A nanobody against a helical surface of DnaJ

A phenylalanine, flanked in sequence by an arginine, sets an aromatic ring on a largely helical surface of the molecular chaperone DnaJ from Caballeronia udeis. That surface is the target here, and the binder is a nanobody of 116 residues. All structures and effects described come from computational prediction and may not reflect real binding.

The target sequence, which may be one domain of the protein: MTTLYETLSVSEDATAEEIKQAYRKAVMRWHPDRNAGQEHVARAAFLDVRHAYAILSDPAQRRVYDAVFAEEMKRQEEQRRHEEQEQAEREAAVRAAEEAEYASRVALAMRFATQGYNRDVVRGVLLAHDCSDDLACRIADSALALHVSRQSEVASAQSEEIAPETHGMQQEEDLAPTDRARSFSDIWMPFWNVLRS

The starting nanobody, numbered sequentially rather than by an antibody scheme: EVQLVESGGGQVETGGSLRLSCQASGSIFVSLDFAWFRQRPGKEREFVATIRKIKGKTTYGSSVKGRFTISRDNAKSTVYLQMNSLKPEDTAVYYCYAVDKDIESWGQGTQVTVSS

A model of the two together, with the target as the first chain:
Amino acid sequence: MTTLYETLSVSEDATAEEIKQAYRKAVMRWHPDRNAGQEHVARAAFLDVRHAYAILSDPAQRRVYDAVFAEEMKRQEEQRRHEEQEQAEREAAVRAAEEAEYASRVALAMRFATQGYNRDVVRGVLLAHDCSDDLACRIADSALALHVSRQSEVASAQSEEIAPETHGMQQEEDLAPTDRARSFSDIWMPFWNVLRS
Amino acid sequence: EVQLVESGGGQVETGGSLRLSCQASGSIFVSLDFAWFRQRPGKEREFVATIRKIKGKTTYGSSVKGRFTISRDNAKSTVYLQMNSLKPEDTAVYYCYAVDKDIESWGQGTQVTVSS
Repeated sequence: MTTLYETLSVSEDATAEEIKQAYRKAVMRWHPDRNAGQEHVARAAFLDVRHAYAILSDPAQRRVYDAVFAEEMKRQEEQRRHEEQEQAEREAAVRAAEEAEYASRVALAMRFATQGYNRDVVRGVLLAHDCSDDLACRIADSALALHVSRQSEVASAQSEEIAPETHGMQQEEDLAPTDRARSFSDIWMPFWNVLRS
Repeated sequence: EVQLVESGGGQVETGGSLRLSCQASGSIFVSLDFAWFRQRPGKEREFVATIRKIKGKTTYGSSVKGRFTISRDNAKSTVYLQMNSLKPEDTAVYYCYAVDKDIESWGQGTQVTVSS
């Protein structure tokens, strides 16, 4: 969008005298004597320059123009900000979907690992769920490492309950059903048996 | 919800061929990814092959690559495992596995025995 100030090649802060001198300079620049062979361009530029001066040389019309221009600039900035926000939201949604898909694959791998399946089965299950071989290997290794860590912690907790009458404590795990342990944050954090604390 | 029935197992001599079938029912076949696993005597279950639903991309376990071929026939709702150049170490129970985003299922298994 070309402003009336740009049409006269002056600052938006231009004084009335600066506007008048810029008008005179533009009229001479687009005079037919200086634009032989380009009369169509010169005529169009001359009309634009006259229009700009008619508005900007009148203080009342200049004030109206400046207000309309300020409001249009405000509207364009609001639209630009809205478009940036929409783009950021789309990018965040894509990232959230990728994170959710990764978490779903980890939860699947953990389910198979806790059922006693080996690395090769966990990897194969992930491959069947449209996981790349590289990612399947990494997730399978992580799931089995976490499963082994949980087995060690359970074994340590049972050893710490060495009091002769602790055999009835095997039902302490009803607080953490396996489907609840599949929340995204719970998969990345070792699940501790809070009954031991 | 998805039912898988394997067939085509049996006895075969070393170097022979066998084709396993896995017929799926109870779900839309074209929406499923499939895999074969096997469990050798005294061993843990291991991955054999998988076939994806969209482009039919296949992936194989290293011990069977070049000898086994997984395929699918959408019209018959069936997945196949063509096993060529069979070896005694291929003796196992072979399991079909099917999955979509919400569902997973195992077949009951079919015995394959490769004699010397």

The phenylalanine is the target's Phe112. It adjoins a helix bearing Val121, Gly124, Val125, Leu127, Ala128 and His129, which the nanobody covers with its CDR loops and framework residues such as Phe37 and Phe47. Each variant is made from the current lead, initially the starting design, and compared with it.

The variant with histidine in place of Tyr97, in CDR3, looks like a step backward in the model. The tyrosine rests against the target's Phe112, Val125 and Ala128 and hydrogen-bonds to His129. With histidine no reliable pose emerges, so one can only infer that a smaller, more polar ring suits this hydrophobic patch poorly.

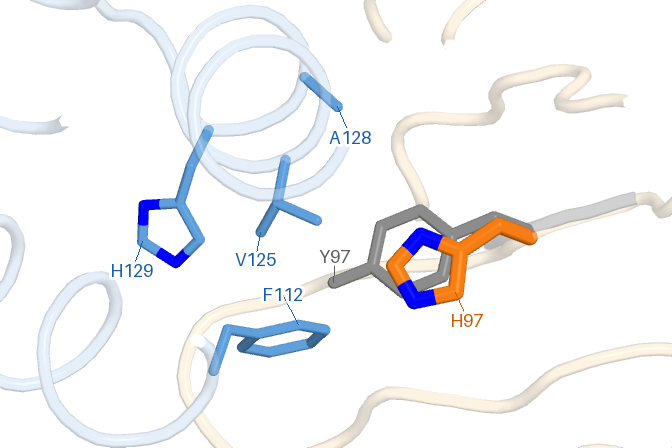
Histidine (orange, new) in place of Tyr97 (gray, old), with the target's Phe112, Val125, Ala128 and His129 in blue. The close-ups each come from a single predicted structure, whose polar contacts are dashed; the text follows the consensus of the predictions, so the two can differ.

With glutamate in place of Arg52, in CDR2, the nanobody is predicted to bind about as well as the current lead. The arginine forms a salt bridge with the target's Asp130 and a hydrogen bond to the backbone of Cys131. Glutamate loses both and puts like charges close together. Since this reversal costs so little, the salt bridge probably contributes little overall. The arginine stays.

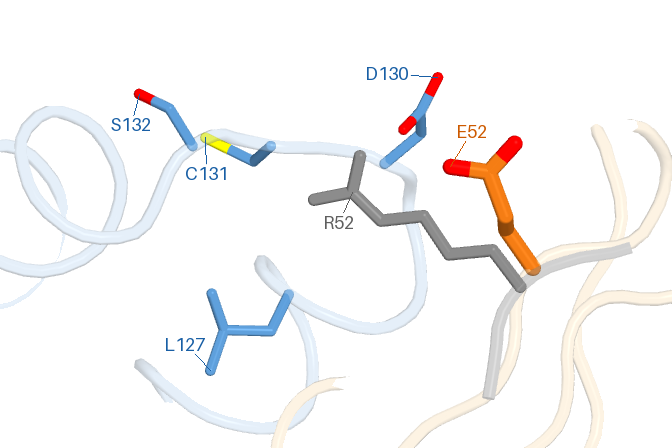
Glutamate in place of Arg52, with the target's Leu127, Asp130, Cys131 and Ser132.

Serine in place of Tyr97 is expected to weaken binding greatly. Again the model finds no convincing pose. Serine offers a hydroxyl but no ring, which suggests that the tyrosine matters for the surface it lays over the target's Phe112, Val125 and Ala128.

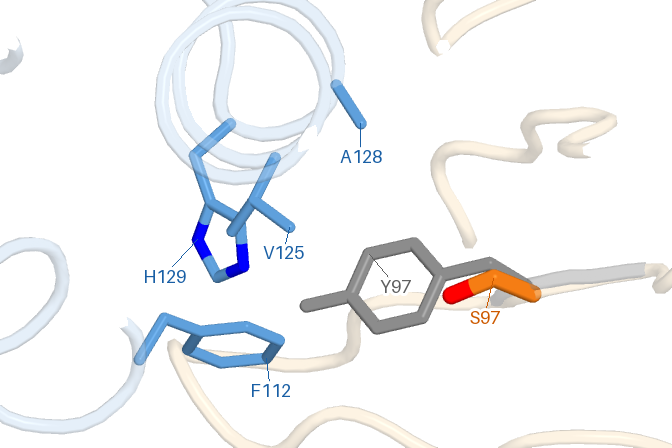
Serine in place of Tyr97, laid onto the earlier design's pose, with the target's Phe112, Val125, Ala128 and His129.

With aspartate in place of Glu104, in CDR3, the predicted hold on the target tightens. Both acids pair with the target's Arg111 and touch Phe112, so the contacts do not explain the gain. A shorter side chain may give up less freedom in forming the same salt bridge. This variant becomes the current lead.

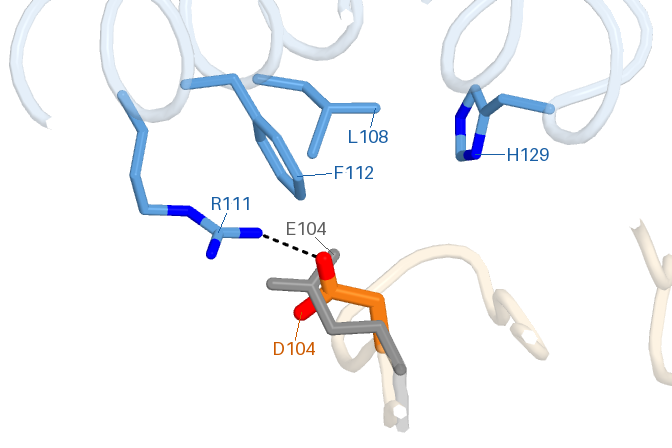
Aspartate in place of Glu104, with the target's Leu108, Arg111, Phe112 and His129.

Serine in place of Val99, also in CDR3, comes out as a setback in the prediction. Valine lies against the target's Ala128 and His129. Serine still touches His129 and hydrogen-bonds to the backbone of Ala128, but that bond apparently does not repay the loss of nonpolar contact. Valine is retained.

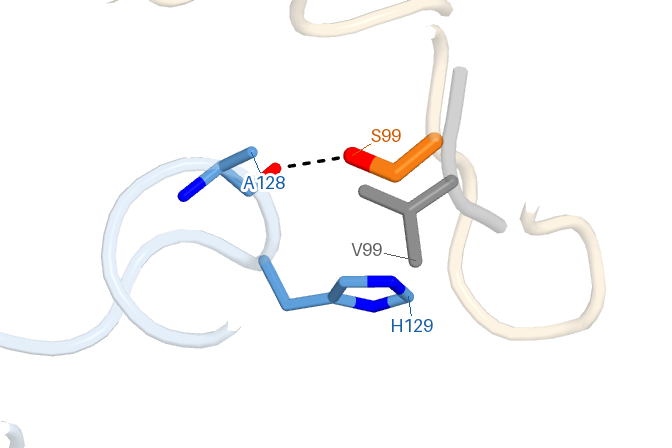
Serine in place of Val99, with the target's Ala128 and His129.

A variant with tyrosine in place of Arg52 and tryptophan in place of Tyr97 is predicted to bind much as the current lead does. Tyr52 rests on the target's Asp130 without the arginine's polar bonds, Trp97 covers the same Phe112, Val125 and Ala128 as before, and the binder's Thr50 gains contact with Ala128. A larger aromatic ring seems to fit at 97, although opposing effects of the two mutations could cancel. Neither is kept.

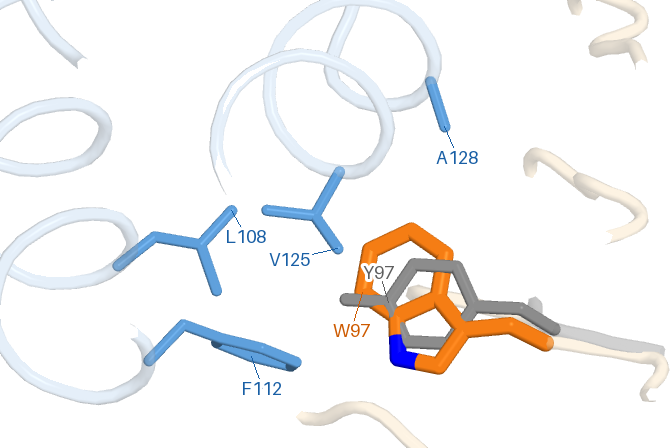
Tryptophan in place of Tyr97, with the target's Leu108, Phe112, Val125 and Ala128.

Leucine in place of Arg52 is expected to improve binding. The salt bridge and backbone hydrogen bond disappear, and leucine settles against the target's Ala128 as well as Asp130. The binder's Tyr97 also recovers its hydrogen bond to His129, which had lapsed in the current lead. Of the side chains tried at 52, only leucine reaches Ala128, so compact nonpolar contact plausibly counts for more here than charge. The mutation is carried forward.

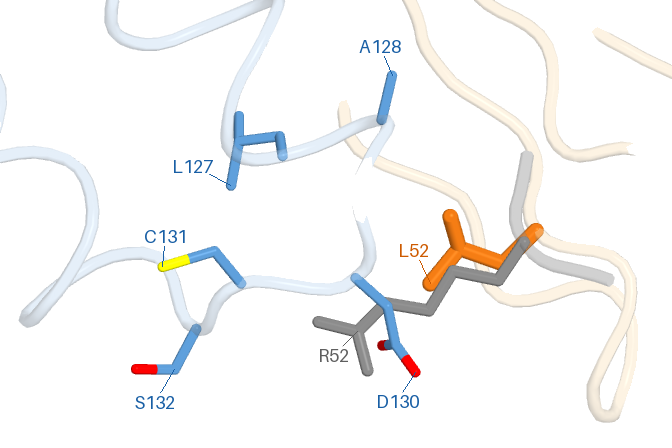
Leucine in place of Arg52, with the target's Leu127, Ala128, Asp130, Cys131 and Ser132.

With asparagine in place of Asp33, in CDR1, and isoleucine in place of Val99, the modelled grip grows firmer. Asp33 only grazes the target's Ala128, whereas asparagine, whose amide can donate a hydrogen bond, engages its backbone. Isoleucine keeps valine's contact with Ala128 and exchanges His129 for the hydrophobic Leu108. Elsewhere the binder's Tyr97 loses its bond to His129, and Phe47 no longer presses on Asp120. The credit cannot be divided between the mutations, and both enter the current lead.

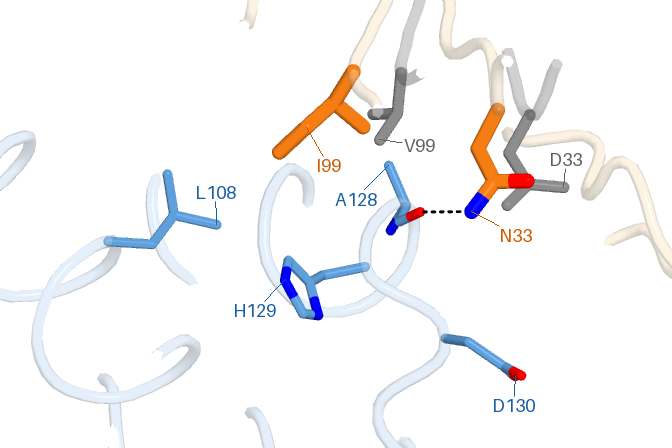
Isoleucine in place of Val99 and asparagine in place of Asp33, with the target's Leu108, Ala128, His129 and Asp130.

Phenylalanine in place of Ile99 looks, by the model, like a long step backward. The ring touches the target's His129 but gives up Leu108 and Ala128, and a contact gained between the binder's Asp104 and Phe112 does not compensate. Hydrophobicity alone seems insufficient, and the ring is probably the wrong size or shape for the space. Isoleucine remains.

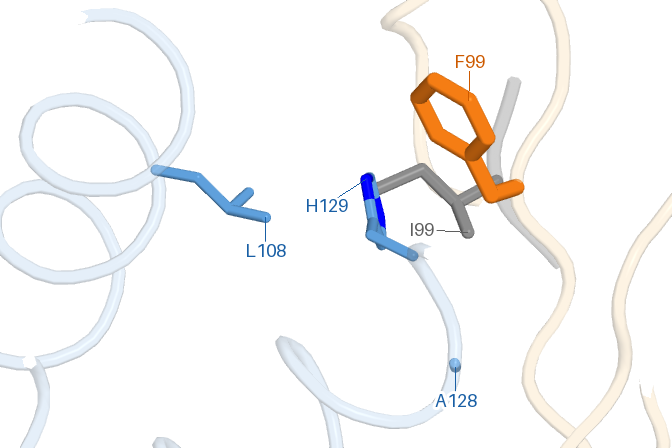
Phenylalanine in place of Ile99, with the target's Leu108, Ala128 and His129.

The variant with glutamine in place of Asp104 is predicted to bind less avidly than the current lead. The neutral amide lies against the target's Phe112, but the salt bridge to Arg111 is gone. Charge appears to matter at this position, and the aspartate is kept.

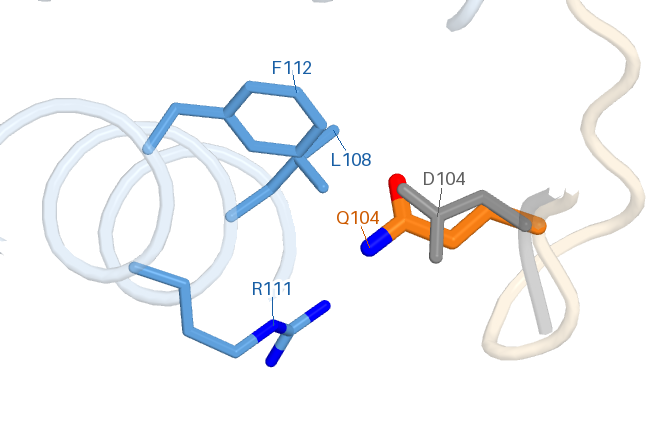
Glutamine in place of Asp104, with the target's Leu108, Arg111 and Phe112.

Arginine in place of Tyr97, together with methionine in place of Ile99, is expected to weaken binding sharply. Arginine keeps only the target's Phe112, abandoning Val125 and Ala128. Methionine touches Val125, Ala128 and His129 but misses Leu108. In the binder, Thr50 gains Ala128, while Phe37 loses Val125 and Trp106 loses Phe112. A charge in the hydrophobic center is a plausible cause, though neither mutation is tested alone. Both are dropped.

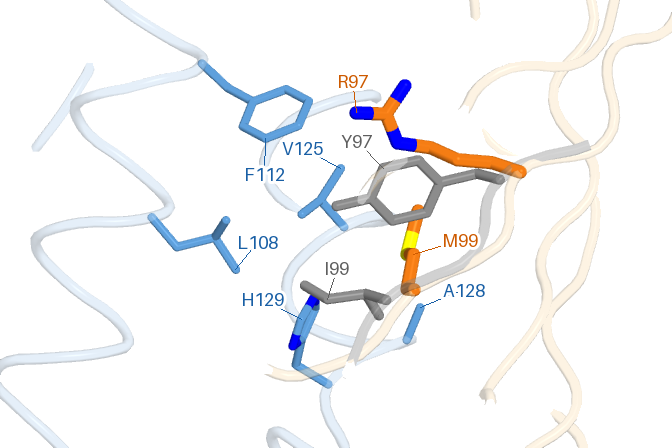
Methionine in place of Ile99 and arginine in place of Tyr97, with the target's Leu108, Phe112, Val125, Ala128 and His129.

With proline in place of Thr50, in CDR2, the computed hold is essentially unchanged. Either residue lies against the target's Leu127, and the binder's Phe47 regains its contact with Asp120. The threonine hydroxyl seems dispensable, but with nothing gained overall the current lead stands.

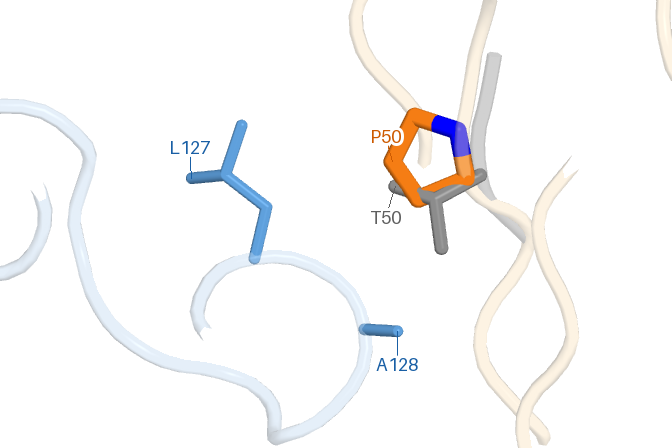
Proline in place of Thr50, with the target's Leu127 and Ala128.

Proline in place of Tyr97 reads as a loss in the prediction. It makes no lasting contact with the target, and the interface shifts. The binder's Ile99 trades Leu108 for Val125, Phe37 loses Val125, and Arg45 loses Val121. New hydrogen bonds, from the binder's Lys101 backbone to Arg111 and from its Asp102 to Gln115, apparently cannot replace the aromatic packing. Tyrosine stays.

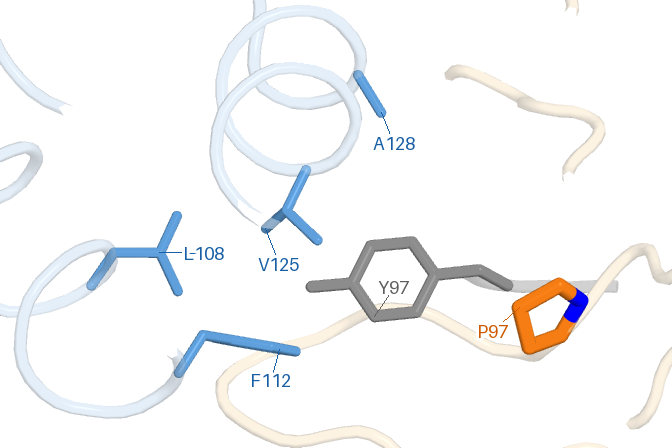
Proline in place of Tyr97, with the target's Leu108, Phe112, Val125 and Ala128.

The variant with tyrosine in place of Lys101, in CDR3, is predicted to match the current lead. Lysine only brushes the target's Ser104 and His129, while tyrosine rests on Ser104 and hydrogen-bonds through its backbone to His129. Why these contacts bring no benefit is unclear, though they may be too peripheral. The mutation is not adopted.

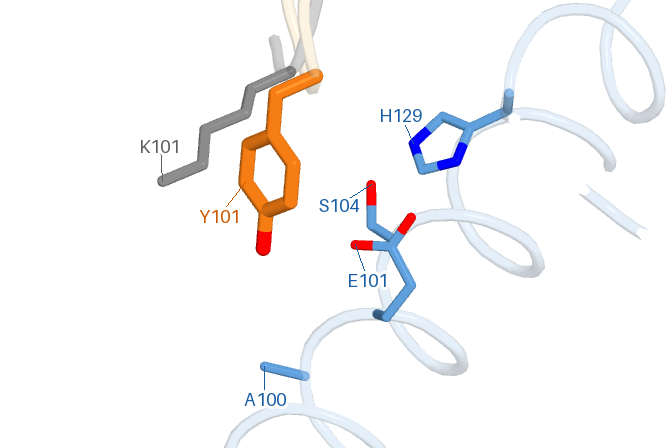
Tyrosine in place of Lys101, with the target's Ala100, Glu101, Ser104 and His129.

Glutamate in place of Asp104 is expected to weaken binding. It preserves the salt bridge to the target's Arg111 and adds contact with Phe112, so the contacts alone do not account for the loss. The result agrees, however, with the earlier comparison of these two acids, and the shorter one is retained.

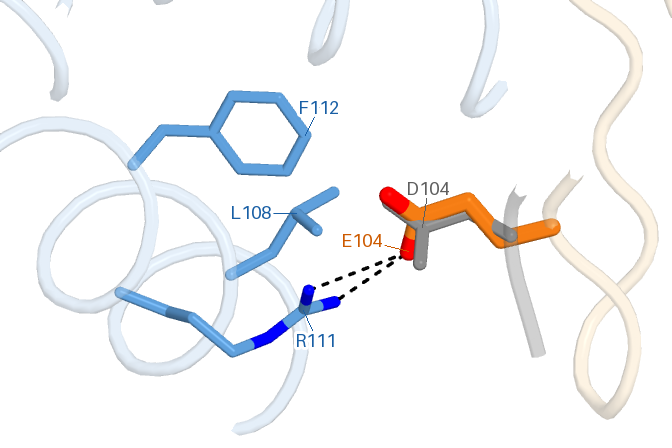
Glutamate in place of Asp104, with the target's Leu108, Arg111 and Phe112.

The best design overall carries Asn33, Leu52, Ile99 and Asp104. It is predicted to bind far better than the starting nanobody, with an interface modelled at moderate confidence.

Its sequence: EVQLVESGGGQVETGGSLRLSCQASGSIFVSLNFAWFRQRPGKEREFVATILKIKGKTTYGSSVKGRFTISRDNAKSTVYLQMNSLKPEDTAVYYCYAIDKDIDSWGQGTQVTVSS

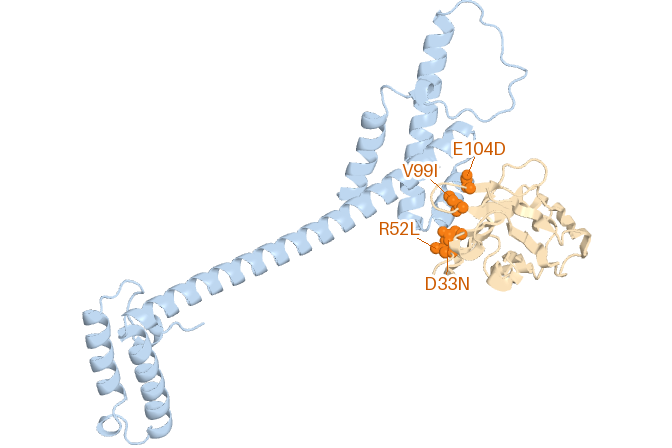
The final complex, with the target pale blue, the binder pale orange and the side chains that differ from the start as orange spheres.

The predictions favor a binder that covers the target's hydrophobic patch with closely fitting side chains. Position 97 needs a large aromatic ring over Phe112, Val125 and Ala128, with tyrosine best supported and tryptophan possibly tolerated. Position 99 suits a branched aliphatic residue, and isoleucine there reaches Leu108, though its gain is seen only alongside Asn33, which bonds to the backbone of Ala128. Position 52 prefers leucine to either charge, and 104 prefers a short acid facing Arg111. The substitutions tried at 50 and 101 make little difference.

The binder's framework supplies the rest, although no variant tests it: Phe37, Phe47 and Trp106 provide aromatic packing, and Glu44 and the Arg45 backbone hydrogen-bond to the target's Asn118. The predictions argue against small or strongly polar residues and proline at 97, serine or a bulky ring at 99, and a longer or neutral side chain at 104.